# Minibinder designs against a Mesoplasma YlxR family protein

The target was a YlxR family protein from an unclassified Mesoplasma.

Target sequence: MGQLTLRKEVVSQTLQPFESLIRVVKTPKDEILIDSTKTIKGRGVYLAPSLEAIRQARKKRLLDKGLKIRIPNHIYDQLEIEVKEHW

Starting binder: GKKVSPEQFMNMSAAEMEKFLYGLNPDFDFSKFDKMSEKEQYAYGAKMAKKSGDRPYFRQLIIIYMLKKRGLL

The two are predicted to dock like this:
């Protein structure tokens, strides 16, 4: 954790530590992945680890806007699993 | 305890953070936590979060507290 890195959390629009957020990445090949290790190269958007944040992001298409691509519903479903199983 | 947002929590002093976390889980041993390695702190935080009413929220706050105590926040 040796250096502070802040990222804008997409629902609250507030800066929060990168380590405390879920990263969703669009790779250079336009693949959409949940980046649990925070090592995948690409454009990232960051989401609070909460079912409420996921619900709001889905309703308002916040990941789609942030990554400039349509996000399949199964990615939002996988985010719910990430929160329930890994947070 | 009342919920605070992560950004509100980040603005607390370390002592205020400890008081808040204690309110969420009074079993949290801050003196032991301070002596742990980073890897051990992540594991302890996950353990303590399992006993809270809102595991992801508690875990997010513990990560923020770790950063504060390590001088990064």
């Amino acid at each position: 954790m040796g250096q502070l890195t802040l990222r804008k959390e997409v629902v609250s629009q507030t800066l929060q530590p990168f380590e405390s957020l879920i990263r969703v990445v669009k790779t250079p090949k336009d693949e959409i992945l949940i980046d649990s290790t925070k090592t995948i190269k690409g454009r990232g958007v960051y989401l609070a680890p909460s079912l409420e944040a996921i619900r709001q992001a889905r309703k308002k298409r916040l990941l789609d806007k942030g990554l400039k691509i349509r996000i399949p519903n199964h990615i939002y479903d996988q985010l719910e699993i990430e929160v329930k199983e890994h947070w | 305890g009342k919920k605070v947002s992560p950004e509100q929590f980040m603005n607390m002093s370390a002592a205020e953070m400890e008081k808040f976390l204690y309110g969420l889980n009074p079993d949290f041993d801050f003196s032991k936590f301070d002596k742990m390695s980073e890897k051990e702190q992540y594991a302890y935080g996950a353990k303590m979060a399992k006993k809270s009413g809102d595991r992801p929220y508690f875990r997010q706050l513990i990560i923020i507290y770790m950063l504060k105590k390590r001088g990064l926040l």

All structures and binding effects described here were inferred by computation, not observed.

## Asp42 and Ser56

With aspartate in place of the binder's Tyr42 and serine in place of Pro56, the first design was predicted to underperform the starting binder by a wide margin. Tyr42, in helix 4, had rested against target Met1, and Pro56, in helix 5, against target Pro49, Val83 and Trp87. The variant had no reliable pose, but putting polar groups at these largely nonpolar contacts was a plausible cause.

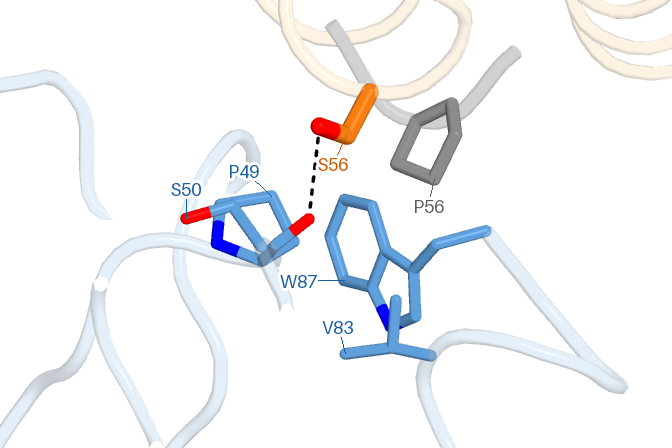
Serine in place of Pro56 near target Pro49, Val83 and Trp87, with the old side chain gray, the new one orange and target residues blue. Throughout, dashed lines are the polar contacts of just the one model drawn; a bond that most other predictions lack is treated as absent in the text.

## Leu38 and Phe42

Given leucine in place of Glu38 and phenylalanine in place of Tyr42, the binder was expected to bind far more weakly. Both original residues had packed against target Met1, and Glu38 had hydrogen-bonded to its backbone, which a leucine side chain cannot do. No dependable pose emerged to show which replacement mattered.

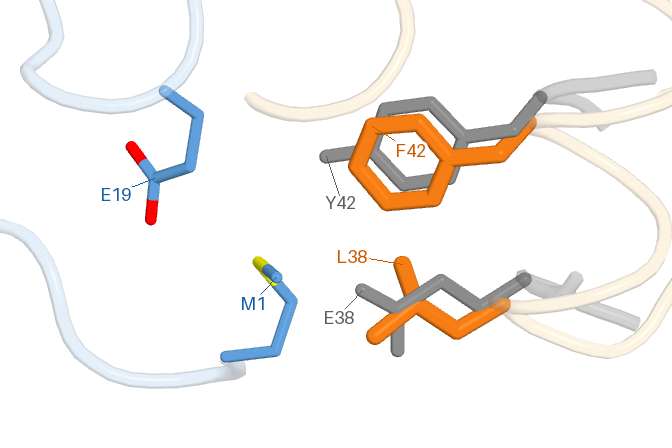
Leucine in place of Glu38 and phenylalanine in place of Tyr42, with target Met1 and Glu19.

## Asp7 and Asp72

Aspartate in place of both Glu7 and Leu72 gave looser predicted binding. In helix 1, Asp7 kept the contact with target Thr14. In the binder's tail, Leu72 had lain along target Met1, Gly2 and Gln3, whereas Asp72 only grazed Gly2 and Leu4. Binder Glu38 and Tyr42 also lost Met1, suggesting a weakened hold on the target's N-terminus.

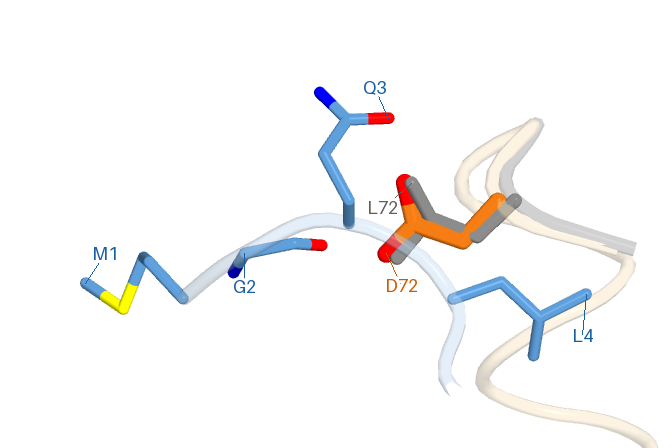
Aspartate in place of Leu72, beside target Met1 through Leu4.

## Phe67 and Val72

The design with phenylalanine in place of Leu67 and valine in place of Leu72 performed worse in prediction than the incumbent, still the starting binder. Both leucines had touched target Met1. Phe67 kept target Pro17 but traded Met1 for Leu4 and Glu19, while Val72 moved to Leu4. Binder Tyr42 also lost Met1, and Ile63 lost target Trp87. Both replacements were hydrophobic, so shape probably mattered too.

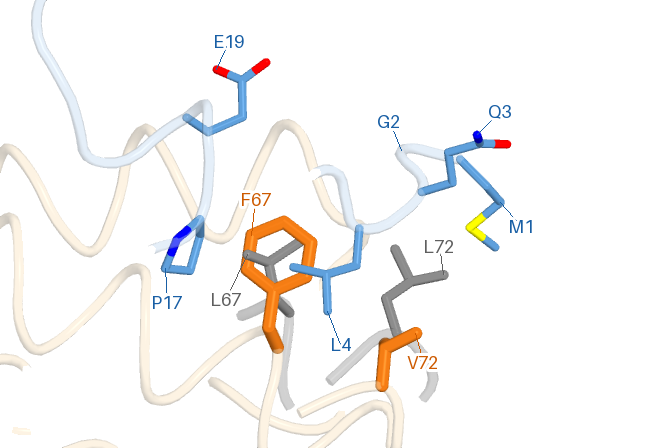
Phenylalanine in place of Leu67 and valine in place of Leu72, with target Met1 through Leu4, Pro17 and Glu19.

## Asp7 and Thr70

Aspartate in place of Glu7, with threonine in place of Arg70, left computed affinity about unchanged, and the incumbent stayed. Asp7 again met target Thr14. Arg70 had only brushed target Met1, Thr70 made no lasting contact, and binder Glu38 stopped packing against Met1. Since Asp7 was tolerated here, Asp72 was the likelier cause of the earlier loss.

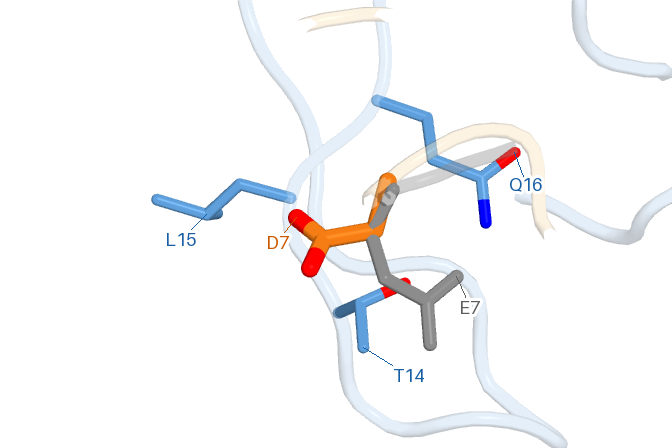
Aspartate in place of Glu7, near target Thr14, Leu15 and Gln16.

## Ala63 and Leu64

With alanine in place of Ile63 and leucine in place of Ile64, predicted binding fell far short of the incumbent's. These helix 5 residues had been central, Ile63 against target Glu19, Ser20 and Trp87, and Ile64 against target Pro17. Alanine may have left a cavity and leucine may have fitted differently, but the pose was too uncertain to tell.

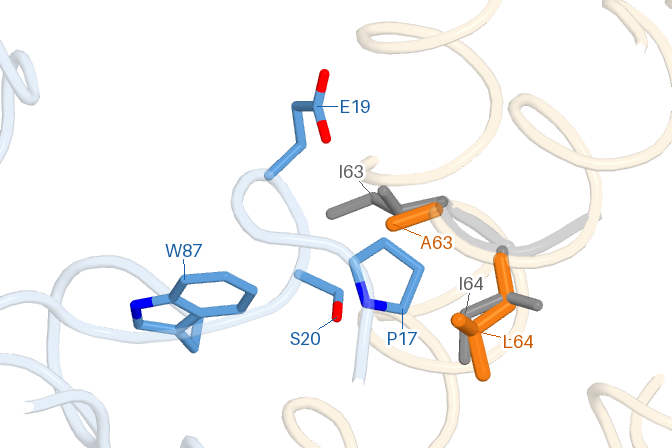
Alanine in place of Ile63 and leucine in place of Ile64, laid onto the earlier design's pose with target Pro17, Glu19, Ser20 and Trp87.

## Ala7 and Trp56

With alanine in place of Glu7 and tryptophan in place of Pro56, the binder was expected to bind more weakly. It could not be placed reliably on the target. Alanine shortened the side chain that had met target Thr14, and tryptophan may have been too bulky for proline's niche among target Pro49, Val83 and Trp87.

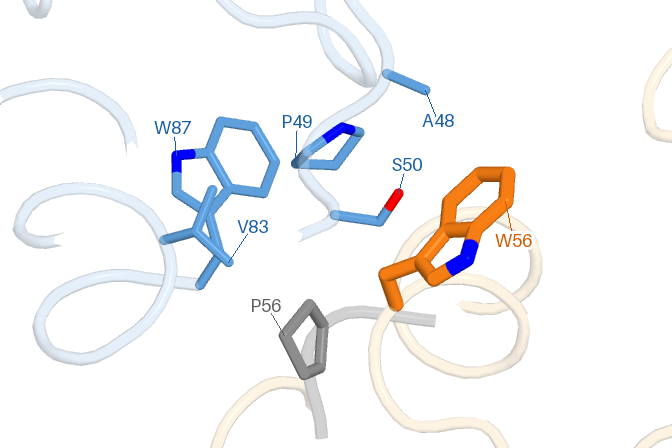
Tryptophan in place of Pro56, with target Pro49, Val83 and Trp87.

## Thr7 and Gly57

Threonine in place of Glu7 and glycine in place of Tyr57 tightened predicted binding, and this design became the incumbent. Thr7 only skimmed target Thr14 and Leu15. Tyr57 had made no persistent contact, and Gly57 came just within reach of target Pro49. Binder Glu38 and Leu72 stopped packing against target Met1, so the contacts did not explain the gain.

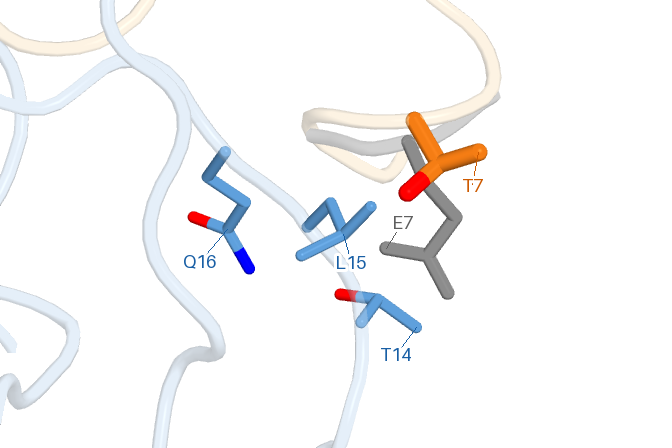
Threonine in place of Glu7, near target Thr14, Leu15 and Gln16.

## Ala6 and Glu8

The design with alanine in place of Pro6 and glutamate in place of Gln8 did better than the incumbent in prediction and succeeded it. Ala6 kept proline's contact with target Gln16, and position 8 made no steady contact before or after. An effect on helix 1 or on overall charge was possible, but the contacts offered no explanation.

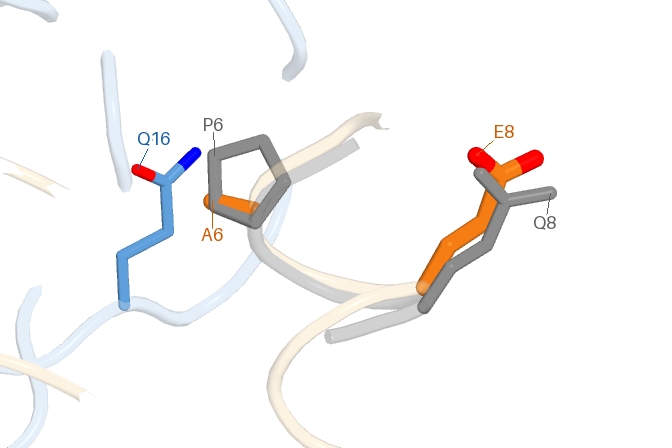
Alanine in place of Pro6 and glutamate in place of Gln8, with target Gln16.

## Lys22 and Glu47

Lysine in place of Tyr22 and glutamate in place of Lys47 brought a gain in computed affinity, and both were carried forward. Neither position, in helices 2 and 4 respectively, held a contact with the target before or after. Any benefit was presumably indirect, perhaps through the binder's fold or charge distribution.

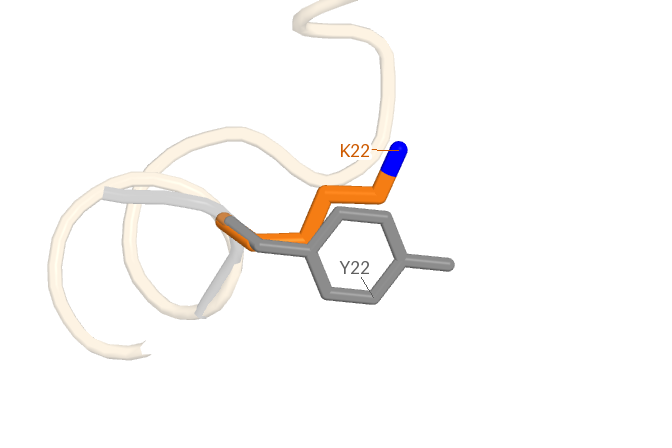
Lysine in place of Tyr22, with no target residue close enough to draw.

## Pro10 and Phe66

With proline in place of Met10 and phenylalanine in place of Met66, the design was predicted to trail the incumbent badly. The methionines had packed against target Pro17 and Met1 respectively, and both contacts vanished. Binder Ala6 lost target Gln16, Tyr42 lost Met1, and Arg55 lost its bond to the target Lys84 backbone. New contacts with target Thr14, Leu51 and Trp87 evidently did not compensate. Proline, lacking a backbone NH, may also have disturbed helix 1.

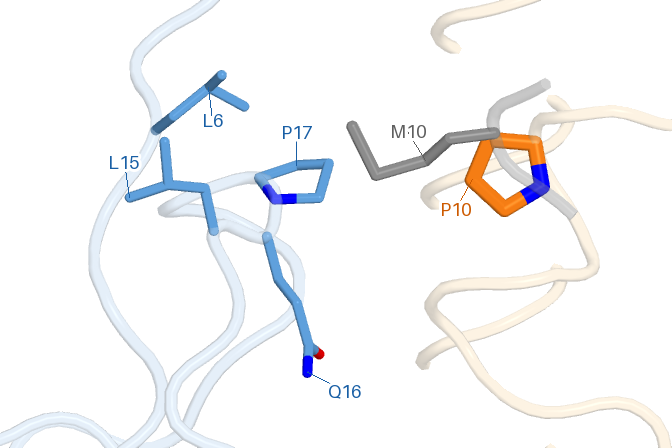
Proline in place of Met10, with target Leu6, Leu15, Gln16 and Pro17.

## Asn38 and Lys63

Given asparagine in place of Glu38 and lysine in place of Ile63, the binder was expected to bind much more weakly. No trustworthy pose resulted. The shorter asparagine may have missed the backbone of target Met1. Lysine put a charge where isoleucine had packed against target Glu19, Ser20 and Trp87, a site that seemed to suit nonpolar bulk despite the nearby acid.

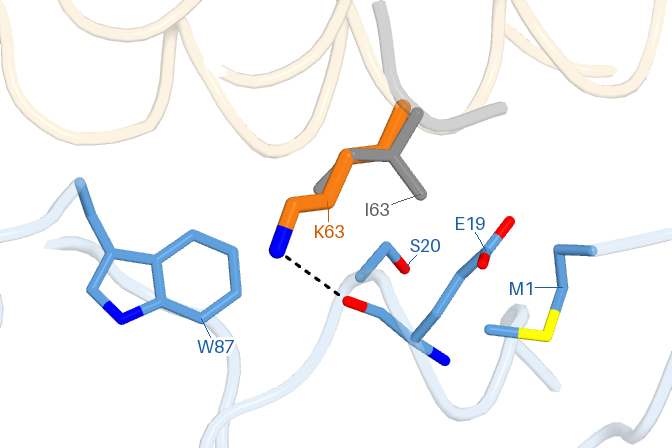
Lysine in place of Ile63, with target Met1, Glu19, Ser20 and Trp87.

## Pro38 and Arg66

Proline in place of Glu38 and arginine in place of Met66 made predicted binding far looser. Glu38's hydrogen bond and Met66's packing, both with target Met1, disappeared, as did binder Tyr42's contact there. Binder Arg55 also lost its bonds to the backbone of target Lys84 and Trp87, suggesting that the disruption spread across the interface.

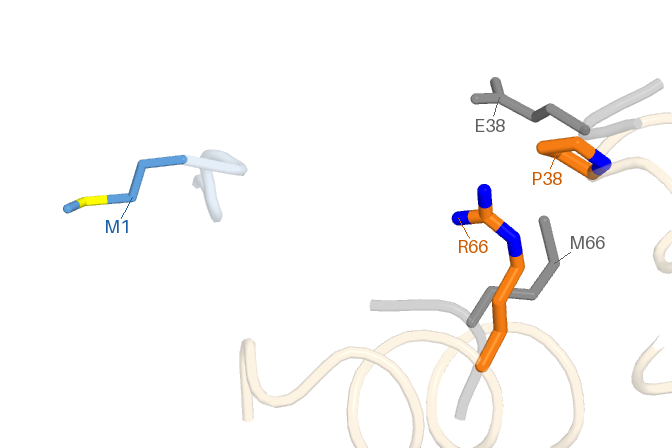
Proline in place of Glu38 and arginine in place of Met66, with target Met1.

## Arg66 and Phe72

The design with arginine in place of Met66 and phenylalanine in place of Leu72 fared far worse in prediction than the incumbent. Phe72 preserved the contacts with target Gly2 and Gln3. Arg66 again failed to engage target Met1, which binder Glu38, Tyr42 and Leu67 also lost. This hinted that Met66's flexible, nonpolar chain helped seat Met1, although it was never replaced alone.

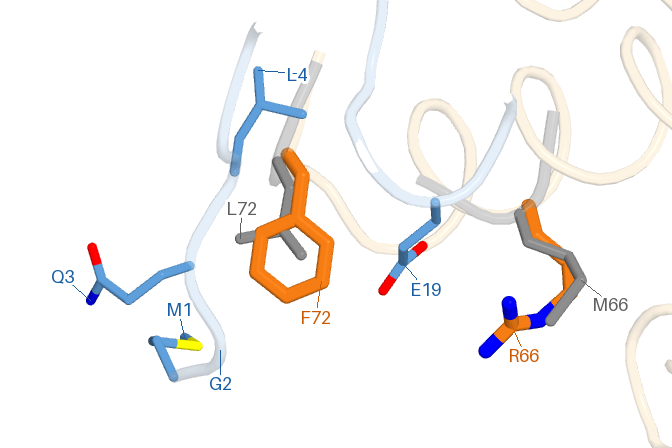
Arginine in place of Met66 and phenylalanine in place of Leu72, with target Met1 through Leu4 and Glu19.

## Gln59 and Met73

Glutamine in place of Arg59 and methionine in place of Leu73 caused a large loss in computed affinity. Met73 still met target Leu4. Gln59 still packed against target Trp87 but lacked arginine's hydrogen bond to the backbone of target His86. Arginine's reach and positive charge probably suited the target's C-terminal end, though a cost from Met73 could not be excluded.

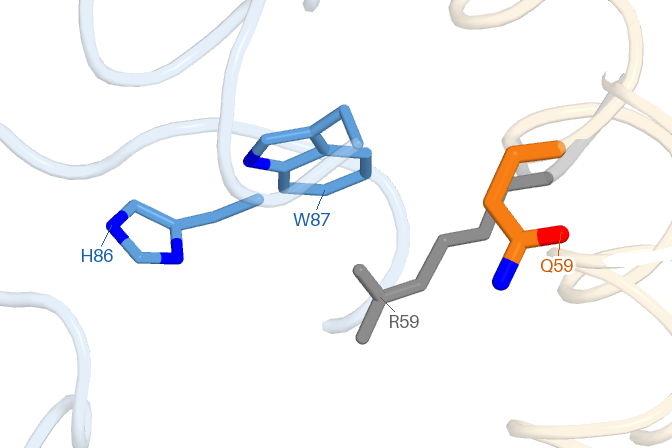
Glutamine in place of Arg59, with target His86 and Trp87.

## Gln38 and Glu56

With glutamine in place of Glu38 and glutamate in place of Pro56, the design was predicted to underperform the incumbent. Gln38 made only glancing contact with target Met1. Glu56 left proline's niche for target Ser50 and Leu51, hydrogen-bonding to the Leu51 backbone. Binder Tyr42 shifted from Met1 to target Glu19, and Ala49 and Gly57 picked up target Trp87, while Arg55 lost its bonds to target Lys84 and Trp87. The rearranged interface apparently did not make up for these losses.

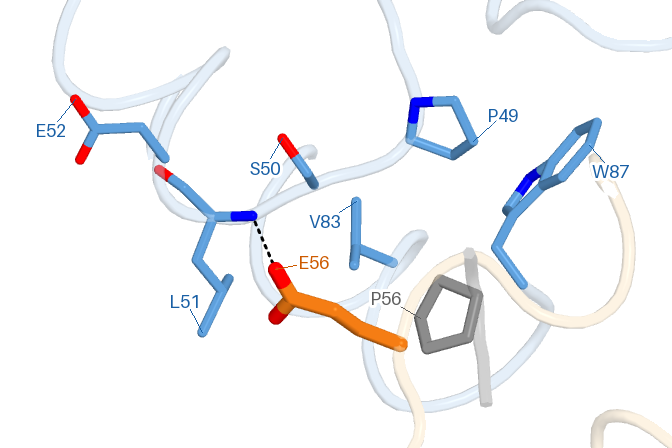
Glutamate in place of Pro56, with target Pro49 through Glu52, Val83 and Trp87.

## The final design

The best design overall was the one that introduced Lys22 and Glu47, and it also carried Ala6, Thr7, Glu8 and Gly57. Its modelled interface was confident, and it was predicted to bind far better than the starting binder.

Final binder: GKKVSATEFMNMSAAEMEKFLKGLNPDFDFSKFDKMSEKEQYAYGAEMAKKSGDRPGFRQLIIIYMLKKRGLL

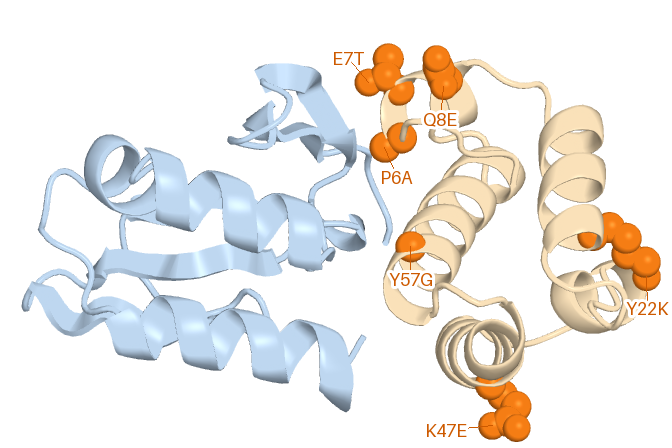
The final complex, with the target pale blue, the binder pale orange and side chains that differ from the start as orange spheres.

## What the predictions favored

Binder helix 5 carried most of the interface. At the target's C-terminal end, the predictions favored long, positive hydrogen-bond donors, Arg55 and Arg59, and a compact, nonpolar Pro56 against target Pro49, Val83 and Trp87. Gln60, never varied, supplied hydrogen bonds to target Gln16 and Ser20. Hydrophobic bulk was favored at binder Ile63, against target Trp87, and at Met10, Ile64 and Leu67, around target Pro17.

At the target's N-terminus, the favored designs surrounded Met1 with binder Tyr42, Met66, Leu67 and, less critically, Arg70, while Glu38 bonded to its backbone. Binder Leu72 and Leu73 covered target Gly2 through Leu4.

The predictions argued against putting charges at these nonpolar contacts, reshaping their side chains, or giving up the backbone bonds of Glu38 and Arg59. Replacements always came in pairs, so individual assignments remained inferences. Every predicted gain came from the edge of the interface or beyond it, with the core residues left intact.